# Substitutions in a minibinder against a response regulator

The target is a two-component system response regulator from unclassified Chloroflexota.

Target sequence: MRAHRRAARDRDHPSPDLGYPRDRMPDPLNGPAKRVVIGEDDEPIAVLLRDAINDQPGYQAVVVADGRKALDGARDGHPDLLILDIMMPGLSGFEVYDRIRADAATATLPVLFISAAVDHFAEDFLRRGITDVIAKPFELNDVLDRVRAICPPAA

Starting binder: DEELEMMEKIFKENLERYLEVRKKIESHKNKHDEEYEELIEELEFYKDIAIFFFIRVIKKRSSQ

Structure prediction before any mutation:
């Protein structure tokens, strides 16, 4: 069982048997790290989220502070999860989301919103069928639990 | 939490209805007949319920 070897693959990495086909981080107890892109322009919140997720076994997170970079990260970085604030320079989180869902290459990418003013944006979430939302202010453990639920670490 | 689970269920059911009615509205040809007006009223009904429970679900999760 443990010997599920892909001995035939030696390039950068195949589609991993345990997750997205990205740069692999060898970990004999876990598969390749799940990659998270965080679109958040409030630096204290961005750093808090990044550091907290990076401290979790099996995860790797990066932060971008504008919506265009978040969209580029989703397309080019091939992440396992995109965490978005709504209000960002460039593209809003909803504009990023709409473009992600419209592109077949990223249409199924899980997205978690972390948002202030949930009341104000409720109809925008509803219209898109978005249910993975955490309100600001948040408890950090709630975010980490949701990340693990949406994007479980590789077995 | 039984209360959170109940609110989530109500939210999801009304979101589904809202999306269904929206599709019917988008395909409805005569924007001046009684059926169209009934669809608009139905849409607003499900929207109001879905938003009410969406906000409460999100806030309850965040306060736990």
């Amino acid at each position: 069982m443990r010997a599920h070897r892909r001995a035939a693959r030696d390039r950068d990495h195949p589609s991993p048997d345990l997750g997205y086909p990205r740069d692999r981080m060898p970990d004999p107890l876990n598969g390749p790290a799940k990659r998270v892109v965080i679109g958040e322009d409030d630096e204290p919140i961005a750093v808090l989220l990044r550091d907290a997720i990076n401290d979790q076994p099996g995860y790797q997170a990066v932060v971008v502070a504008d919506g265009r970079k978040a969209l580029d990260g989703a397309r080019d970085g091939h992440p396992d999860l995109l965490i978005l604030d709504i209000m960002m320079p460039g593209l809003s989180g909803f504009e990023v989301y709409d473009r992600i869902r419209a592109d077949a290459a990223t249409a199924t990418l899980p997205v978690l919103f972390i948002s202030a003013a949930v009341d104000h944006f409720a109809e925008d979430f509803l219209r898109r069928g978005i249910t993975d939302v955490i309100a600001k202010p948040f408890e950090l453990n709630d975010v980490l639990d949701r990340v693990r639920a949406i994007c479980p670490p590789a077995a | 939490d039984e209360e959170l689970e109940m609110m989530e269920k109500i939210f999801k059911e009304n979101l589904e209805r809202y999306l269904e009615v929206r599709k019917k509205i988008e395909s409805h040809k005569n924007k001046h007949d009684e059926e169209y007006e009934e669809l608009i009223e139905e849409l607003e009904f499900y929207k109001d319920i879905a938003i009410f429970f969406f906000i409460r679900v999100i806030k309850k999760r965040s306060s736990q």

Every structure and binding outcome here comes from prediction, not measurement.

## Round 1: R to F at position 22, I to F at position 55

Binder R22, in helix 1, hydrogen-bonds to the backbone of target R127, while I55, in helix 2, rests against target D119 and A122. The variant scores below the starting design, which remains the incumbent. No reliable pose emerges, so contacts cannot explain the loss.

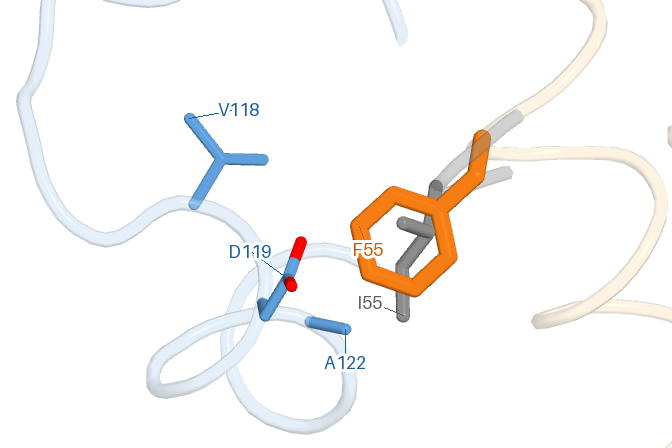
I to F at position 55, with the old side chain gray, the new one orange, and target V118, D119 and A122 blue. Dashes in these pictures mark polar contacts in a single prediction; some don't hold up in repeat predictions, and the text doesn't count them.

## Round 2: R to F at position 22, F to M at position 54, I to L at position 55

Binder R22 and I55 start as before, and F54 lies against target A122, F125 and V133. The calculation disfavors this combination. Placement is again uncertain, and no single substitution can be blamed.

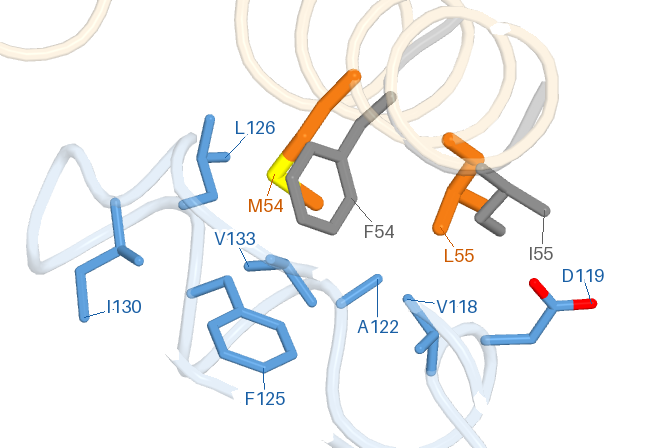
F to M at position 54 and I to L at position 55, near target D119, A122, F125 and V133.

## Round 3: E to D at position 16, S to Q at position 62

Binder E16 has no stable target contact, while S62, at the end of helix 2, hydrogen-bonds to the backbone of target A135. The pair comes out far ahead in the prediction and becomes the incumbent. Q62 rests on target A135 and bonds to the backbone of both A135 and P137. Binder Y18 and L19 also gain target R127, while I58 loses target V118 and A135. Glutamine's longer reach plausibly helps, though its effect is not isolated.

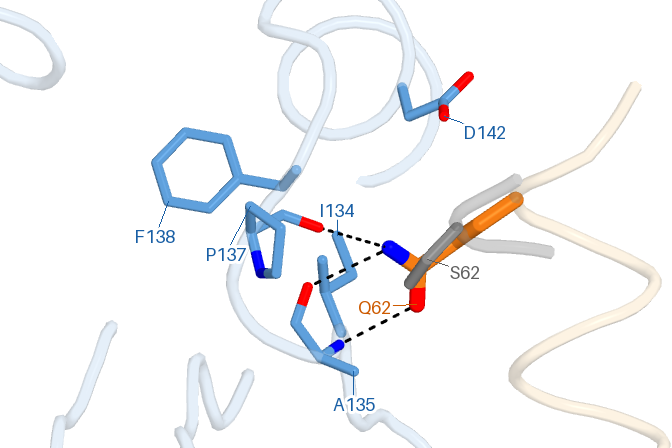
S to Q at position 62, near target I134, A135 and P137.

## Round 4: R to F at position 22, K to P at position 29

Binder R22 now lies against target R127, bringing two positive charges together. K29, in the binder's loop, has no regular partner on the target. The variant scores below the incumbent. Neither new residue holds a target contact, so losing the packing at position 22 may be the cost.

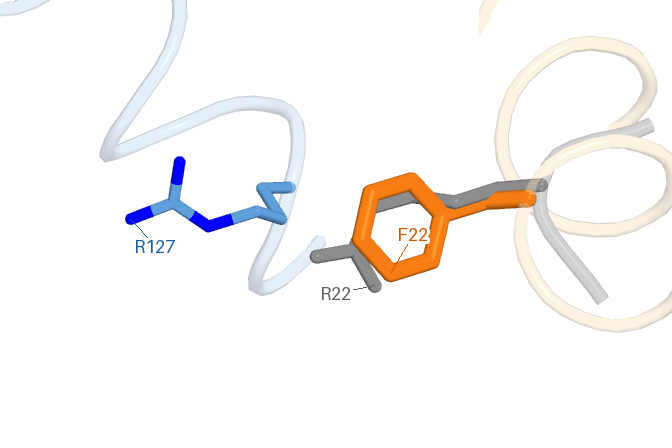
R to F at position 22, with target R127.

## Round 5: R to E at position 61, Q to F at position 62

Binder R61 sits near the similarly charged target R146, and Q62 bonds to the backbone of target A135 and P137. This pair comes out behind in the prediction. Neither replacement engages the target consistently. Glutamate finds no salt bridge, and phenylalanine's side chain cannot replace the hydrogen bonds, which probably matters.

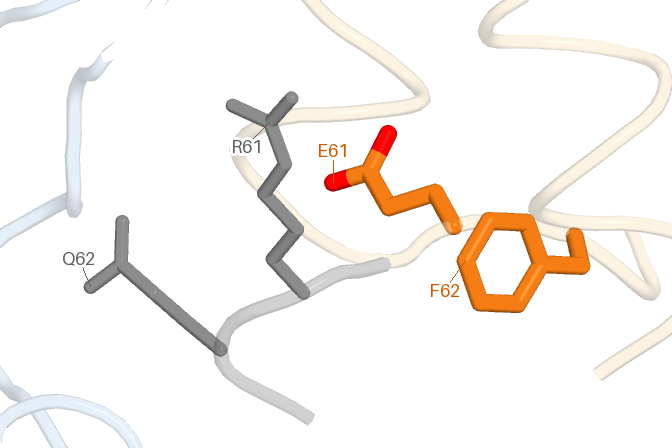
R to E at position 61 and Q to F at position 62, with the old binder overlaid on the new pose and no target residue nearby.

## Round 6: F to S at position 11, Y to S at position 18

In binder helix 1, F11 contacts target T131, and Y18 covers target L126 and R127. The calculation disfavors the serines. S11 only grazes target L126, S18 has no lasting contact, and binder L19 and R22 lose target R127. Small polar side chains probably cannot cover the surface the rings do.

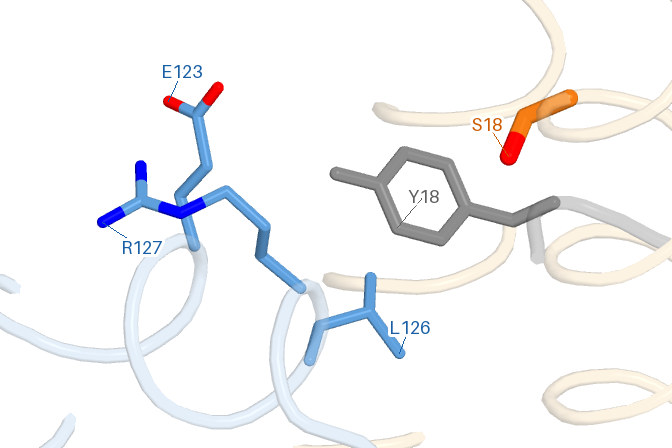
Y to S at position 18, with target E123, L126 and R127.

## Round 7: K to P at position 29, I to L at position 55

Binder K29 is off the interface, and I55 touches target D119. The variant scores above the incumbent and replaces it. L55 reaches target V118 as well as D119, and binder R61 gains a hydrogen bond to the backbone of target T131. Leucine's different branching may fit better, or P29, which has no steady contact, may stiffen the loop. Both also appear in earlier losing combinations, each containing F22.

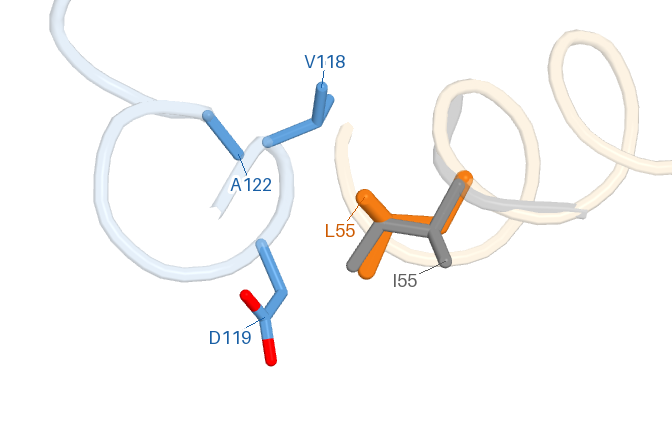
I to L at position 55, near target V118, D119 and A122.

## Round 8: R to L at position 22

Binder R22 still presses against the positive target R127. Leucine is favored by the calculation and carried forward. L22 keeps that contact, while binder F11 gains target L126 and binder A50 loses it. The likely benefit is retaining nonpolar packing against the target arginine without charge repulsion.

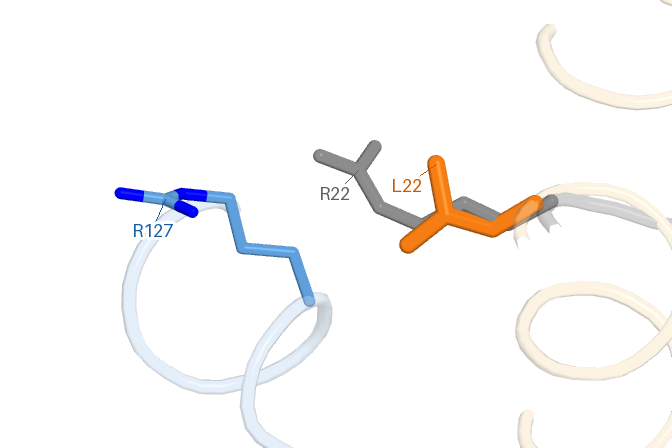
R to L at position 22, beside target R127.

## Round 9: K to R at position 12, N to D at position 30

Neither binder K12, in helix 1, nor N30, in the loop, regularly meets the target. The prediction is about level, and the incumbent stays. The replacements also remain off the interface, consistent with that result.

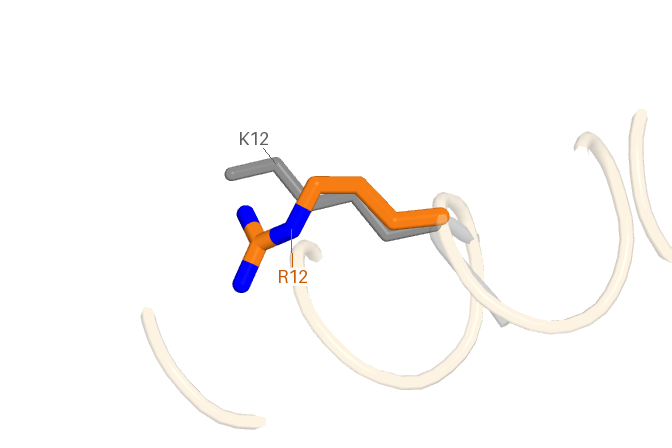
K to R at position 12, with no target residue close enough to draw.

## Round 10: K to R at position 12, N to D at position 30, D to E at position 48

Binder D48, in helix 2, lacks a stable target contact, as do K12 and N30. The variant scores about even with the incumbent and is not kept. R12 brushes target T131, apparently too lightly to matter, and the other two gain no partner.

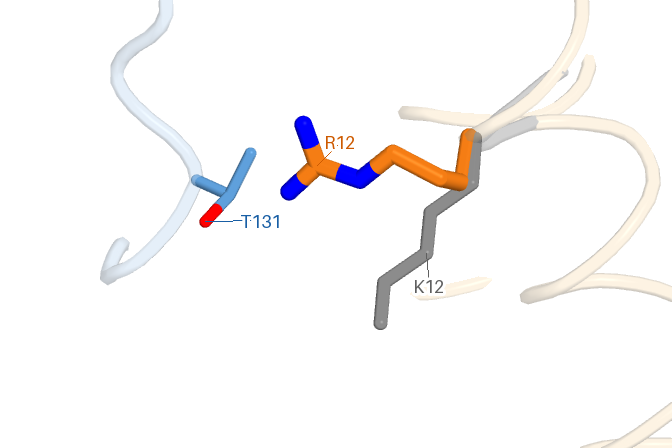
K to R at position 12, near target T131.

## Round 11: F to Y at position 54

Binder F54 nestles among target V118, A122, F125, L126 and V133. Tyrosine scores far below the incumbent. Y54 gains a hydrogen bond to the backbone of target I130 but loses V118 and V133. Accommodating the hydroxyl probably shifts the ring in this hydrophobic patch, at a cost the new bond cannot repay.

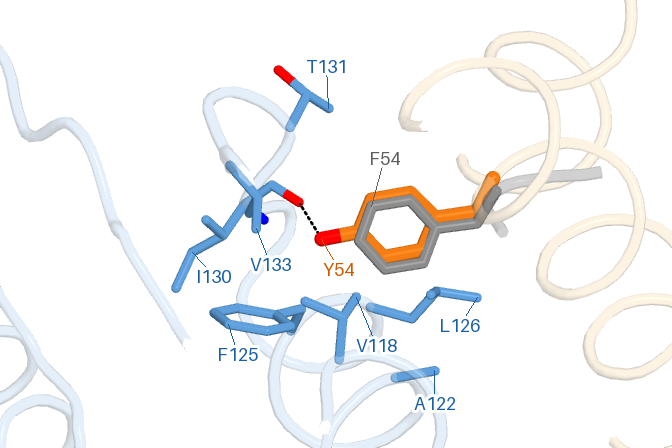
F to Y at position 54, among target V118, F125, I130 and V133.

## Round 12: R to I at position 61, Q to F at position 62

Binder R61 neighbors target R146, while Q62 rests on target I134 and A135 and holds its backbone bonds. The pair is disfavored by the calculation. I61 skims target D142 and R146, and F62 lies against target I134 and D142. This packing seems a poor exchange for the hydrogen bonds, even with the charge repulsion gone.

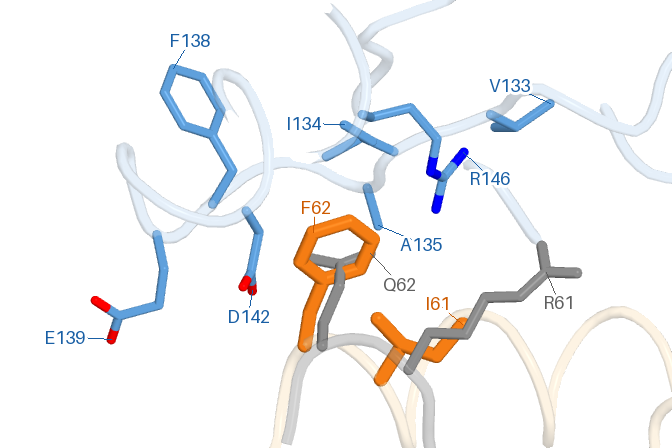
R to I at position 61 and Q to F at position 62, near target I134, A135, D142 and R146.

## Round 13: N to D at position 30

Binder N30 makes no persistent target contact. The prediction is essentially unchanged, so the incumbent stands. D30 makes none either, suggesting that this loop position tolerates a negative charge.

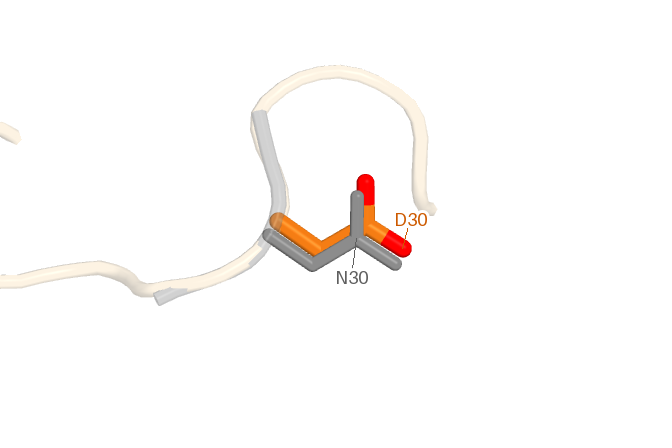
N to D at position 30, with no target residue nearby.

## Round 14: R to W at position 61, Q to F at position 62

Binder R61 again starts near target R146, with Q62 bonded to target A135 and P137. The variant comes out far behind in the prediction. Neither aromatic residue settles on the target, and target V118 trades contact with binder F54 for I58. The missing hydrogen bonds, with no packing by either ring to compensate, are a likely cause.

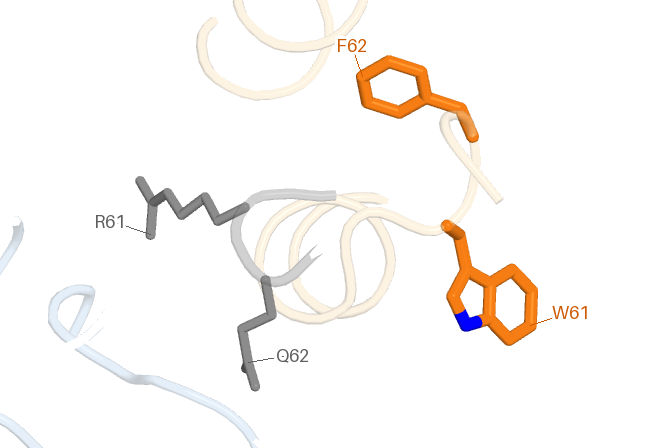
R to W at position 61 and Q to F at position 62, with the old binder overlaid on the new pose and no target residue in range.

## Round 15: K to R at position 9, L to F at position 22, S to A at position 27

Of these binder helix 1 residues, only L22 steadily touches the target, at R127. The calculation strongly disfavors the set. F22 still meets R127, R9 and A27 stay off the interface, and target L126 exchanges binder F11 for A50. These contacts hardly explain so large a drop, although every variant carrying F22 has fallen behind.

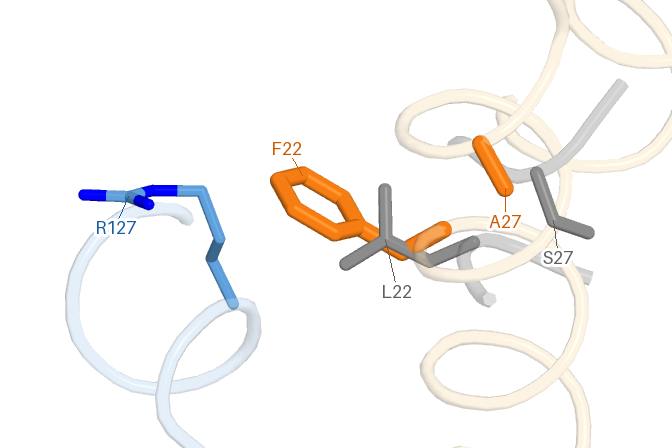
L to F at position 22 and S to A at position 27, with target R127.

## Round 16: K to R at position 9, K to R at position 12, I to V at position 25

None of these binder helix 1 residues holds a target contact. Together the substitutions score above the incumbent and are kept. R12 grazes target T131, R9 and V25 have no steady partner, and binder I51 loses target L126. The contacts leave the gain unexplained, since the same light touch brings no advantage in round 10.

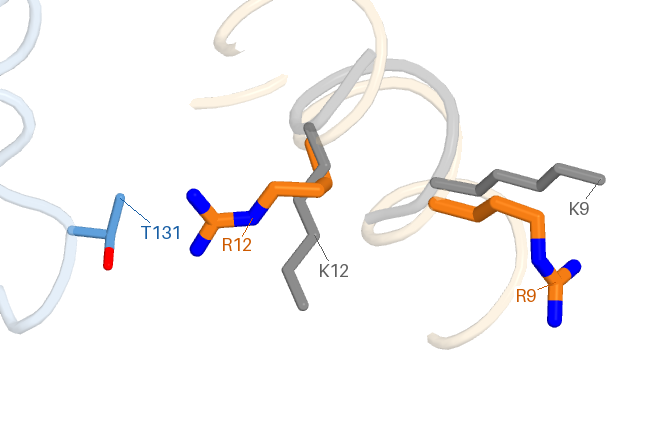
K to R at positions 9 and 12, with target T131.

## The resulting design

The round 16 design is the overall best and scores far above the start in the prediction. It carries the new residues R9, R12, D16, L22, V25, P29, L55 and Q62, and its interface is modelled with confidence.

Final binder: DEELEMMERIFRENLDRYLEVLKKVESHPNKHDEEYEELIEELEFYKDIAIFFFLRVIKKRQSQ

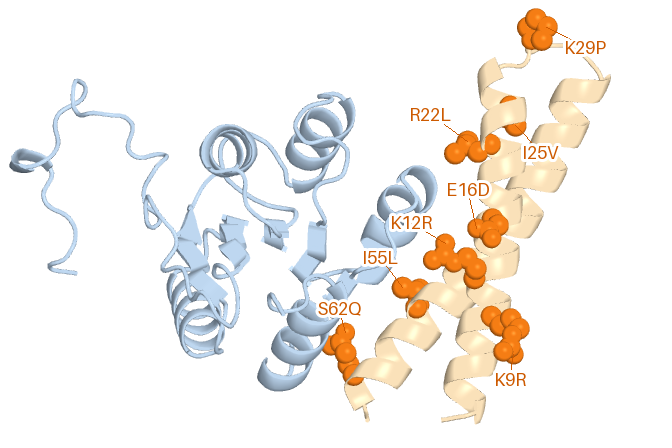
The final complex, with the target pale blue, the binder pale orange and side chains that differ from the start as orange spheres.

## What this target wants from a binder

The predictions favor a hydrophobic center, with binder F54 against target V118, A122, F125, L126 and V133, flanked by binder I51, L55 and I58. On helix 1, they favor aromatic F11 and Y18 with L15 around target L126, and leucines at positions 19 and 22 against target R127. The favored polar contacts are a salt bridge from binder K47 to target E123, never varied here, and hydrogen bonds from binder Q62 to the backbone of target A135 and P137.

The clearest things to avoid are tyrosine at position 54 and arginine rather than leucine at position 22. The predictions also disfavor phenylalanine at position 22, serines at positions 11 and 18, and phenylalanine at position 62 alongside a change at 61, although that evidence comes only from combined substitutions.